Designing a minibinder against a DUF3885 domain-containing protein

The target is a DUF3885 domain-containing protein from Bacillales.

Target sequence: MSTNTLPSFLEKNFEGLTLSPALFYSWKYSIRFEISDPLISSHEKDCLNQAFHRSITLFQRVFEEGDEILFVTDVHTTNKDRFLQKRPLNVYLKYIKDKQRLYQLNHHCLPSVFQDEDEDDDQSLTHRFVLSCKKTELRYAQLLKAINYEDFAHPSTILKSNPQSGYDIYFINLSKKMILHLYDDRGCDVLASSKESIRFLYEEYNNWILDYDQEEIDFLFR

Starting binder sequence: MSERERKLQLLFKVLQILAKLLKKGEETKNLIKHYNDRVFRKFPELKDHPKYKEGVRLVEEGLDNIEKGVDVQKIVDDFKKVINQ

This is the structural model for those sequences.
């Protein structure tokens, strides 16, 4: 029996936080990191390489080899888009090393975060896929690079078979009670269930905090 | 699709979320902040986009009307026109 532990985890450790975009604004023990600094170089490749470096580094600091990870993919689409008939598991097939693991994939439909209640928008929906895995089972460096390409027309994009759909990918550390959301090549939100369990990121990667956020985040850790 | 065009599409989704402020509260404000940050940090000139400016104006008028107990259905209808242009 495949059990979806995500709702109980969020209730127990994050006061029932809804897993959706804007986690930095929605949770008290959170840091938003600048994944690329536009002032580092005028060359686009250098900025993208910085984004690869910072996102992979943050993932490595949040997730250790023995940790239990939830690999969550939200695909934002419509009833008219036949997403489920167009290789809906491509992100898991590409980035999970052991294909037998995919038999434990949990799938659930949710109302779309973008859905209005007007007459033409009731067909918007989100497909949520949840897979429990270990760090060694996940090609996380390649996956994080693919997320960084999200705003670019690039063959490594996550939804290459469904380019009209949007997505959000969340990594949940069940063992350390942390959440990481890399949402483009410029931003990544990291959350923890307590201030003290995320303080090391504040101290070690302080220069990756947006200038705009710095005063607010410094106040949190005073 | 170019990066700028992708961010422009994201801005139009912000307009859809703005309509929710007339009906639903604080959770919607966080989504608006998040997507505004993702668009305007890279392409600040999109704050001057005509559809965005009209959408914001309509939301501000609608929120003022709600505070005064005035019906907002006309503003919601006007907002739908802005999105559907």
């Amino acid at each position: 029996m495949s059990t979806n532990t995500l709702p109980s985890f969020l209730e127990k450790n994050f006061e029932g936080l809804t897993l959706s975009p804007a986690l930095f604004y929605s949770w008290k023990y959170s840091i938003r990191f600048e994944i690329s600094d536009p002032l580092i170089s005028s060359h686009e490749k250098d900025c993208l390489n910085q984004a690869f470096h910072r996102s992979i580094t943050l993932f490595q600091r949040v997730f250790e080899e023995g940790d239990e990870i939830l690999f969550v993919t939200d695909v934002h689409t419509t009833n008219k888009d036949r997403f489920l008939q167009k290789r809906p598991l491509n992100v898991y097939l590409k980035y999970i090393k052991d294909k037998q693991r995919l038999y434990q994939l949990n799938h659930h439909c949710l109302p779309s975060v973008f859905q209005d209640e007007d007459e033409d928008d009731d067909q918007s929906l989100t497909h949520r896929f949840v897979l429990s895995c270990k760090k060694t089972e996940l090609r996380y460096a390649q996956l994080l690079k693919a997320i960084n390409y999200e705003d670019f027309a690039h063959p490594s994009t996550i939804l290459k078979s469904n380019p009209q759909s949007g997505y959000d990918i969340y990594f949940i550390n069940l063992s350390k009670k942390m959440i990481l959301h890399l949402y483009d090549d410029r931003g990544c939100d990291v959350l923890a269930s307590s201030k003290e369990s995320i303080r090391f990121l504040y101290e070690e990667y302080n220069n990756w905090i947006l200038d705009y956020d710095q005063e607010e985040i410094d106040f949190l850790f005073r | 699709m170019s990066e700028r065009e992708r961010k422009l599409q994201l801005l139009f989704k912000v307009l859809q979320i703005l309509a929710k402020l007339l009906k639903k509260g604080e959770e919607t404000k966080n989504l608006i902040k998040h997507y505004n940050d993702r668009v305007f940090r890279k392409f600040p000139e999109l704050k001057d986009h005509p559809k965005y400016k009209e959408g914001v104006r309509l939301v501000e008028e609608g929120l003022d009307n709600i505070e005064k107990g005035v019906d907002v259905q006309k503003i919601v209808d006007d907002f739908k026109k802005v999105i559907n242009q």

All structures and binding outcomes described here are computed predictions, not laboratory measurements.

What happens when the binder takes p.Ala19Gln and p.Leu31Arg together? Ala19, in helix 1, has no steady target contact, while Leu31, in helix 2, rests against target Pro21 and Val113. The variant scores far below the start, which remains the working design. No reliable bound arrangement emerges. A charged arginine may suit that nonpolar patch poorly, but neither change is tested alone.

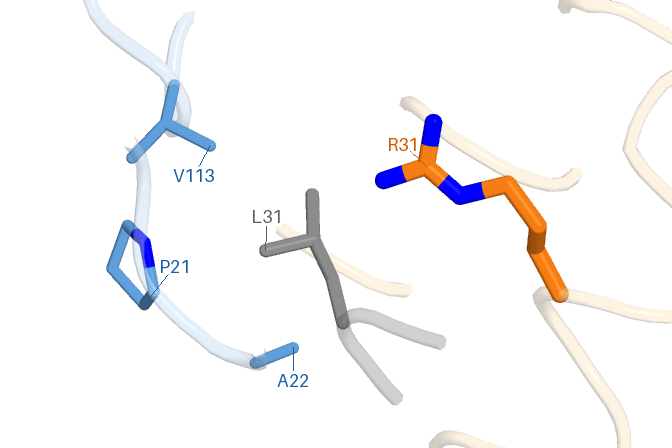
Binder p.Leu31Arg is overlaid on the earlier pose near target Pro21, Ala22 and Val113, with the old side chain gray, the new one orange and target residues blue. Here and below, any dashes link polar atoms that lie close in one sampled model; the discussion ignores those that don't recur across predictions.

How does p.Ile17Phe fare alongside p.Arg38Asn? Binder Ile17, in helix 1, touches target Phe114. Binder Arg38, in helix 2, lies against target Tyr183, hydrogen-bonds to its backbone and forms a salt bridge with target Asp184. The pair is predicted to bind far worse and is dropped. The model cannot place it confidently, perhaps because of extra bulk at position 17, lost charge at 38, or both.

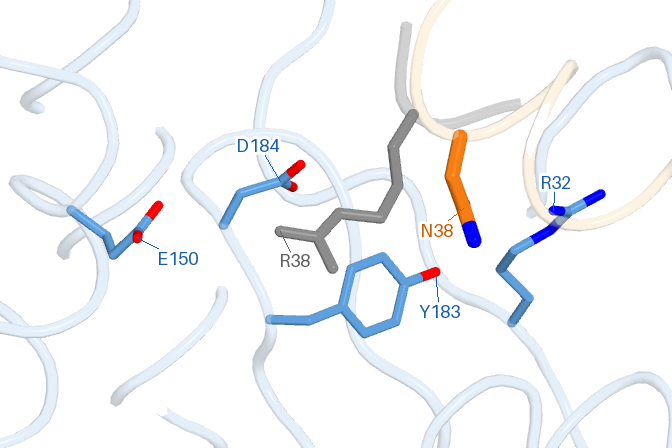
Binder p.Arg38Asn is overlaid on the earlier pose near target Arg32, Glu150, Tyr183 and Asp184.

What does p.Arg38Asn do alone, replacing the same partner of target Tyr183 and Asp184? It is predicted to weaken binding greatly, and the start is retained. Again there is no dependable pose, so this change suffices for a large loss. Short, neutral asparagine probably cannot replace arginine's reach and charge.

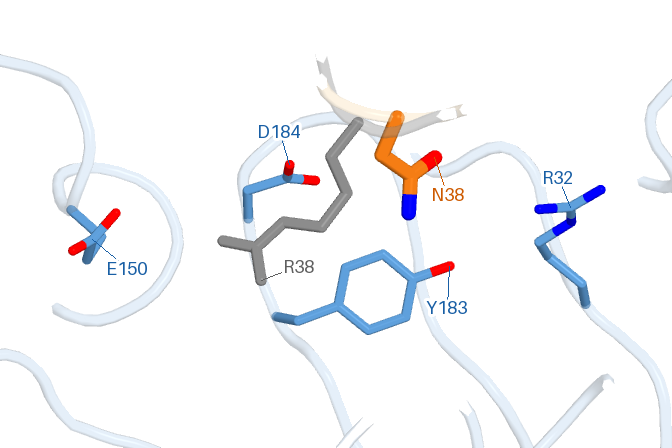
The single binder change p.Arg38Asn is overlaid on the earlier pose beside target Tyr183 and Asp184.

What follows from p.Lys24Arg with p.Arg41His? Binder Lys24, in helix 1, forms a salt bridge with target Glu117. Binder Arg41, in helix 2, pairs with the target's Glu34, touches its Leu210 and sits near its like-charged Arg186. The variant underperforms heavily in silico and is discarded. Its placement is uncertain. Position 24 keeps its charge, making the shorter, mostly neutral histidine the likelier cause.

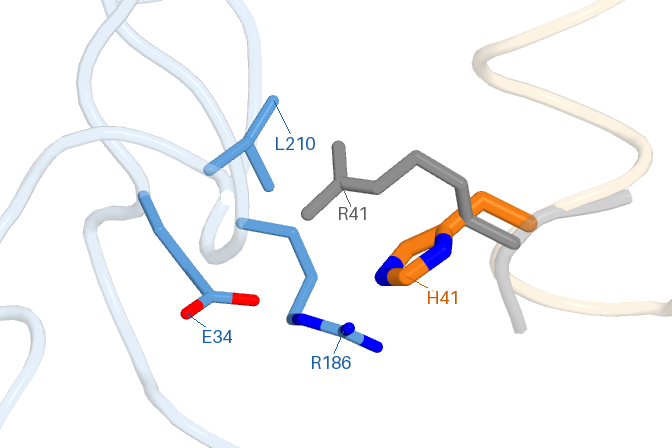
Binder p.Arg41His is overlaid on the earlier pose near target Glu34, Arg186 and Leu210.

How do p.Arg6Asn and p.Arg41Gln compare with the start? Binder Arg6, in helix 1, pairs with target Glu150 and touches target Asp151, while Arg41 has the contacts just described. This variant is far less likely to bind, by the model, and is not kept. No convincing complex forms. Removing two positive charges that face acidic residues may be responsible.

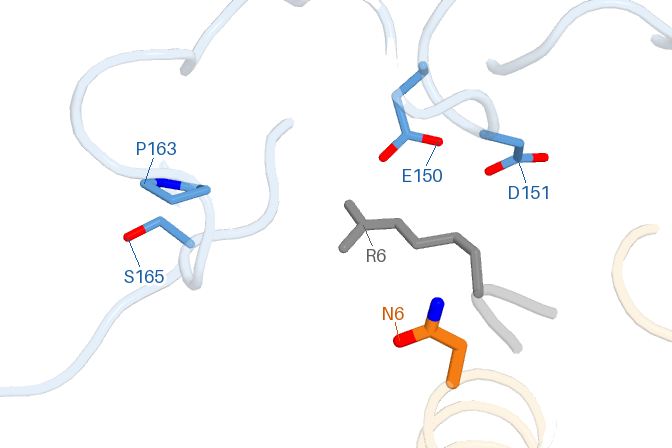
Binder p.Arg6Asn is overlaid on the earlier pose near target Glu150 and Asp151.

What about p.Arg6Tyr with p.Asn30Thr? Binder Arg6 meets target Glu150 and Asp151, and binder Asn30, in helix 2, leans on target Tyr25 and hydrogen-bonds to its backbone. The pair scores far below the working design, which stands. Without a trustworthy pose the cause is unclear, though branched threonine might fail to reproduce asparagine's hydrogen bond.

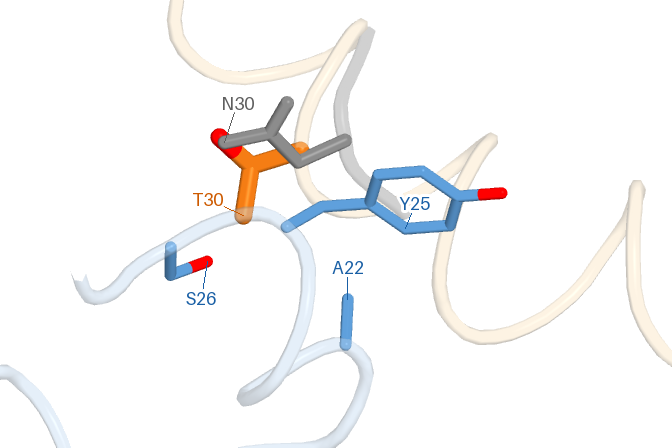
Binder p.Asn30Thr is overlaid on the earlier pose near target Ala22, Tyr25 and Ser26.

What is the effect of p.Leu10Phe with p.His34Phe? Binder Leu10, in helix 1, has no steady partner, while binder His34, in helix 2, sits against target Pro21, Ala22 and Tyr183. The variant is predicted to bind far better and becomes the working design. Phe10 reaches target Asp151, and Phe34 keeps histidine's partners while adding target Tyr25.

The pose also shifts. Binder Arg6 gains a salt bridge to target Glu44, and binder Lys42 a backbone hydrogen bond to target Arg186. Binder Lys20 loses its bond to the target's Gln115 backbone, while binder Arg41 loses its bridge to target Glu34 and nears target Arg32. Phenylalanine plausibly suits the largely nonpolar patch around position 34, but the gain belongs to the pair.

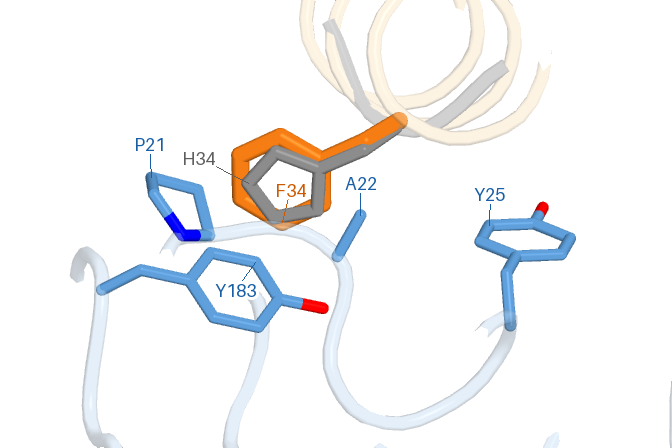
Binder p.His34Phe is shown with target Pro21, Ala22, Tyr25 and Tyr183.

What does p.Lys23Gln do in helix 1, where the lysine now forms salt bridges with target Asp116 and Asp118? It scores about level with the working design and is not adopted. Glutamine only grazes target Glu117, and contacts lapse between binder Arg6 and target Ala153 and between binder Phe34 and target Tyr25. Those salt bridges apparently contribute little.

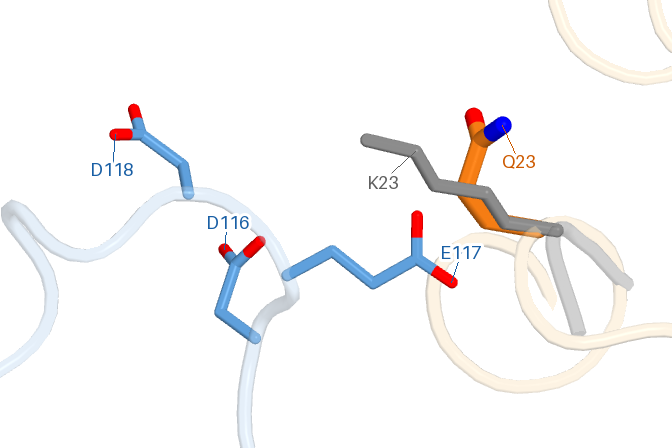
Binder p.Lys23Gln is shown with target Asp116, Glu117 and Asp118.

How does the binder respond to p.Asn30Ser with p.Leu31Val? Asn30 touches target Tyr25 and hydrogen-bonds to its backbone and to target Ser26, while Leu31 meets target Pro21 and Val113. Predicted binding weakens sharply, so both changes are dropped. The model finds no secure placement. Both side chains are shorter and may fall short of their partners.

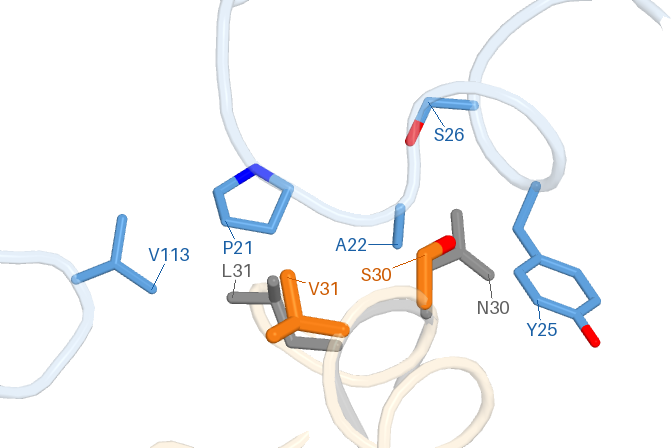
Binder p.Asn30Ser and p.Leu31Val are shown with target Pro21, Ala22, Tyr25, Ser26 and Val113.

What happens with p.Lys24Arg alone, when the lysine only brushes target Val113 and Gln115? The variant performs about the same in silico, and lysine stays. Arginine rests against target Val113 and bonds to its backbone, while binder Arg6 loses target Ala153. This tolerance points toward p.Arg41His in the earlier pair, although the working design has since changed.

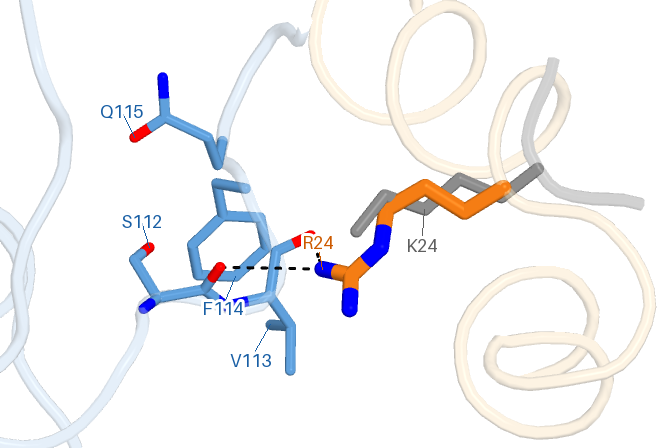
Binder p.Lys24Arg is shown with target Ser112, Val113, Phe114 and Gln115.

What comes of p.Phe40Lys, at a helix 2 position with no steady target contact? It outperforms the working design in silico by a wide margin and is carried forward. Lysine has no steady partner either, and the only added contact is between binder Glu3 and target Glu44. The contacts do not explain so large a gain.

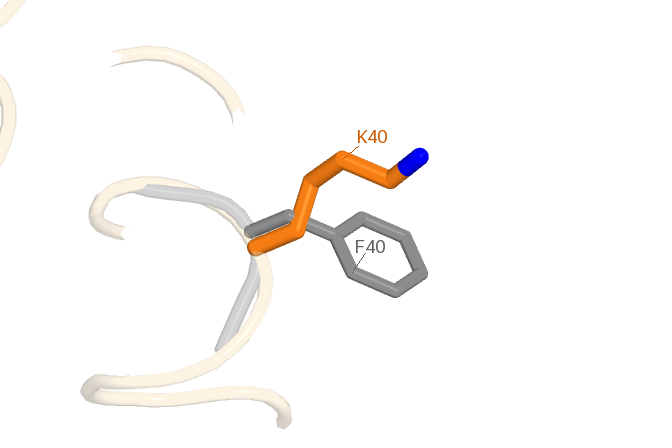
Binder p.Phe40Lys is shown with no target residue close enough to draw.

How does p.Lys20Ile fare in helix 1, where lysine lightly touches target Phe114, Asp116 and Glu119? Predicted binding is essentially unchanged, and the change is not kept. Isoleucine settles against target Phe114 and Asp116, but binder Arg6 loses target Ala153 and binder Lys24 loses its bond to the target's Val113 backbone. Gains and losses may cancel.

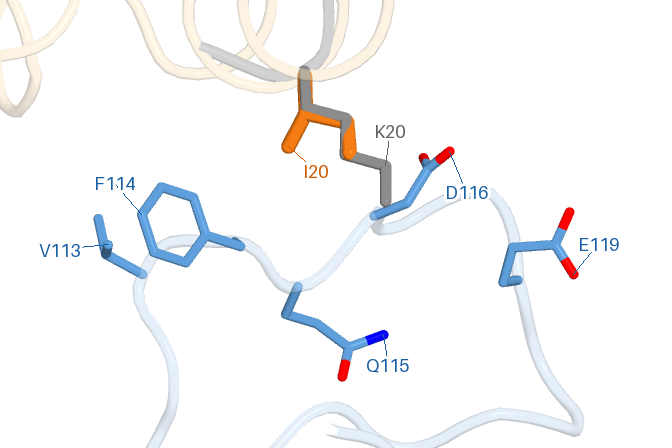
Binder p.Lys20Ile is shown with target Phe114, Asp116 and Glu119.

What does p.Arg6Tyr do alone? The arginine now pairs with the target's Glu44, bonds to its Asp151 backbone and lies against its Phe152 and Ala153. The variant scores about the same, so arginine remains. Tyrosine keeps the last two contacts and hydrogen-bonds to target Glu44. Binder Arg38 gains a salt bridge to target Asp151 but loses its packing against target Tyr183, as binder Glu3 does against target Glu44. Charge at position 6 seems dispensable here, casting some suspicion on p.Asn30Thr in the earlier pair.

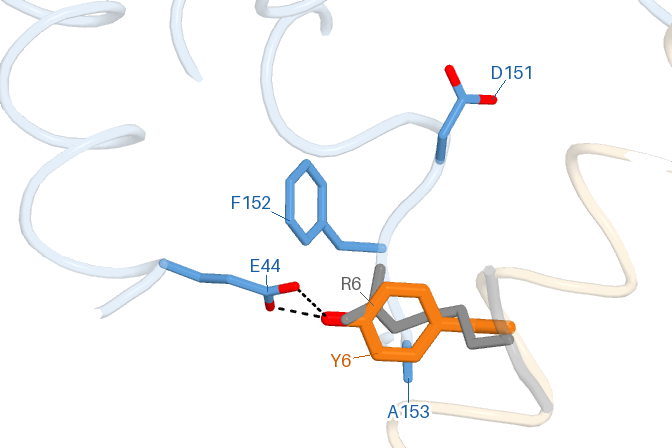
Binder p.Arg6Tyr is shown with target Glu44, Asp151, Phe152 and Ala153.

What if p.Phe34Tyr adds a hydroxyl to the ring facing target Pro21, Ala22 and Tyr183? The variant is about as likely to bind, by the model, and phenylalanine stays. Tyrosine holds those contacts and adds target Tyr25, which loses its hydrogen bond with binder Asp37. The patch appears to accept either ring.

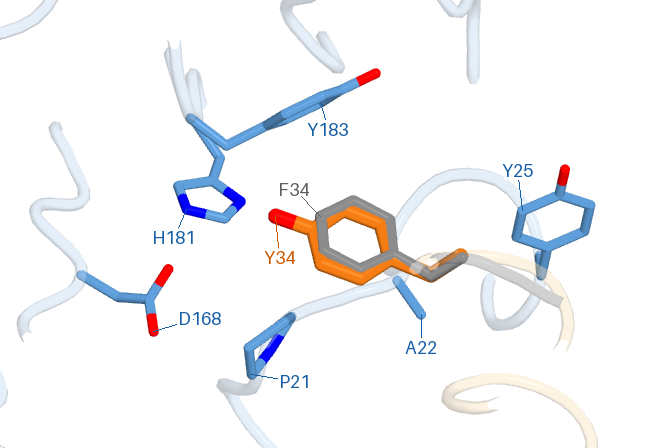
Binder p.Phe34Tyr is shown with target Pro21, Ala22, Tyr25 and Tyr183.

How do p.Glu3Phe and p.Phe34His act together? Binder Glu3, in helix 1, touches the like-charged target Glu44, and binder Phe34 meets target Pro21, Ala22 and Tyr183. The variant scores far below the working design and is discarded. It has no reliable pose. Restoring the more polar histidine may undo part of the earlier gain, though phenylalanine at position 3 could also contribute.

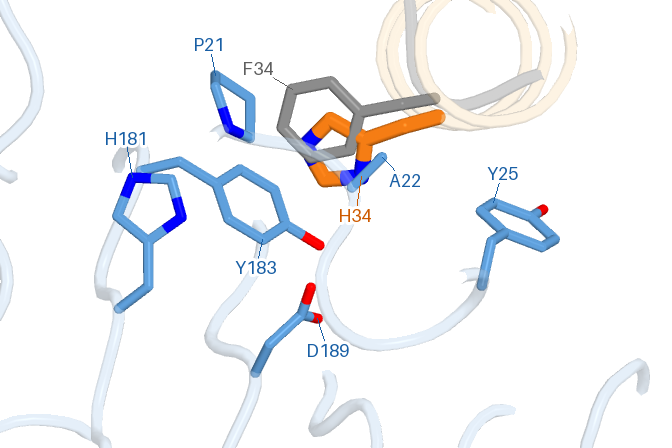
Binder p.Phe34His is overlaid on the earlier pose near target Pro21, Ala22, Tyr25 and Tyr183.

What happens when p.Glu3Gln removes the negative charge beside target Glu44? Predicted binding stays about level, and glutamate is retained. Glutamine makes only glancing contact with that residue, and binder Arg6 loses target Ala153. Any repulsion between the glutamates seems to cost little.

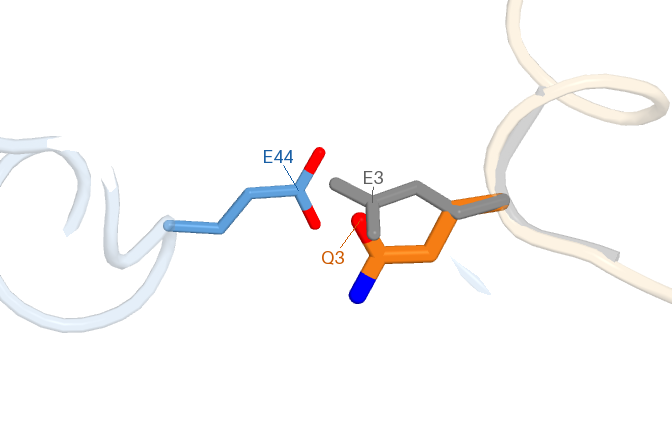
Binder p.Glu3Gln is shown with target Glu44.

What results from p.Arg6Lys with p.Lys42Pro? Binder Arg6 engages target Glu44, Asp151, Phe152 and Ala153. Binder Lys42, in helix 2, forms salt bridges with target Asp151 and Asp185 and a backbone hydrogen bond to target Arg186. The pair is predicted to bind far worse and is dropped. No dependable complex emerges. Proline is the likelier cause, since it removes the charge and can distort a helix, but it is not tested alone.

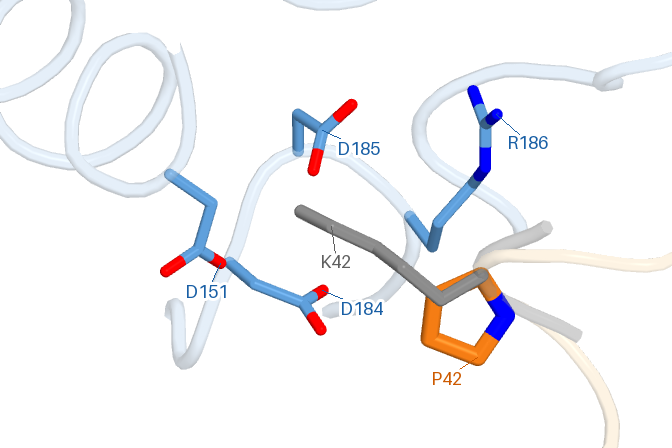
Binder p.Lys42Pro is overlaid on the earlier pose near target Asp151, Asp184, Asp185 and Arg186.

How does p.Glu3Asn, shortening and neutralizing the side chain that touches target Glu44, compare? It roughly matches the working design in silico and is not adopted. Asparagine just skims that glutamate, while binder Arg6 and Arg38 lose their packing against target Ala153 and Tyr183, respectively. Again, the charge at position 3 seems unimportant.

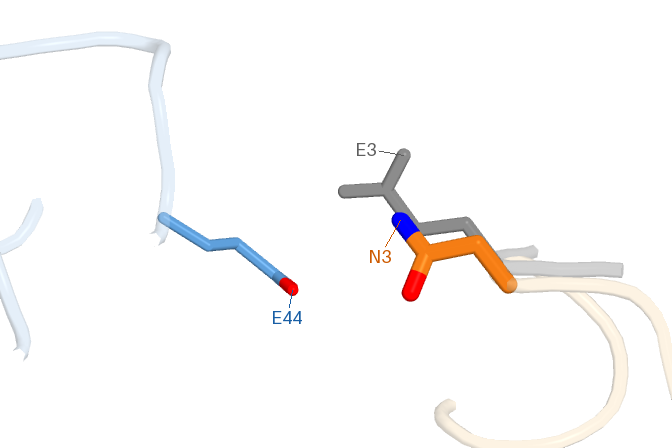
Binder p.Glu3Asn is shown with target Glu44.

The best design overall carries p.Leu10Phe, p.His34Phe and p.Phe40Lys. It has a confidently modelled interface and is predicted to bind far better than the start.

Final binder sequence: MSERERKLQFLFKVLQILAKLLKKGEETKNLIKFYNDRVKRKFPELKDHPKYKEGVRLVEEGLDNIEKGVDVQKIVDDFKKVINQ

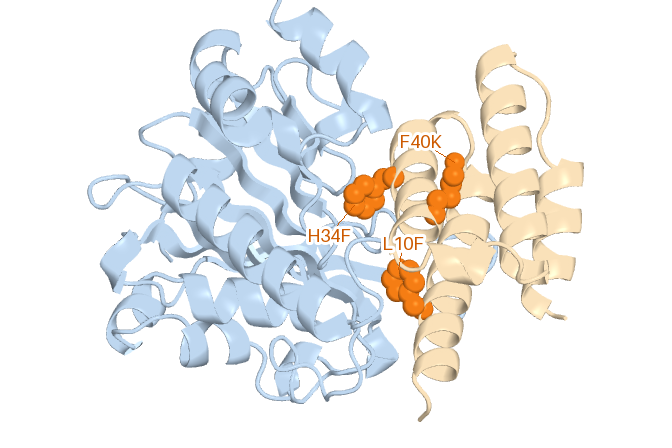
The whole final complex is shown with the target pale blue, the binder pale orange and the side chains that differ from the start as orange spheres.

Against this target, the predictions favor an interface carried mainly by binder helix 2. They favor phenylalanine or tyrosine at position 34 against target Pro21, Ala22 and Tyr183, accompanied by Phe10 in binder helix 1. The clearest single-change evidence for a contact supports arginine at 38, reaching target Tyr183 and Asp184. Lysine is also strongly preferred to phenylalanine at 40, for unexplained reasons. Paired changes suggest, less firmly, keeping binder Asn30 for hydrogen bonds, Leu31 for nonpolar contact, and the long, positive Arg41 and Lys42.

Binder positions 3, 6, 20, 23 and 24 tolerate the single changes tried, without predicted benefit. The predictions argue against asparagine at 38 and, on paired evidence only, against serine or threonine at 30, arginine or valine at 31, histidine at 34, histidine or glutamine at 41, and proline at 42.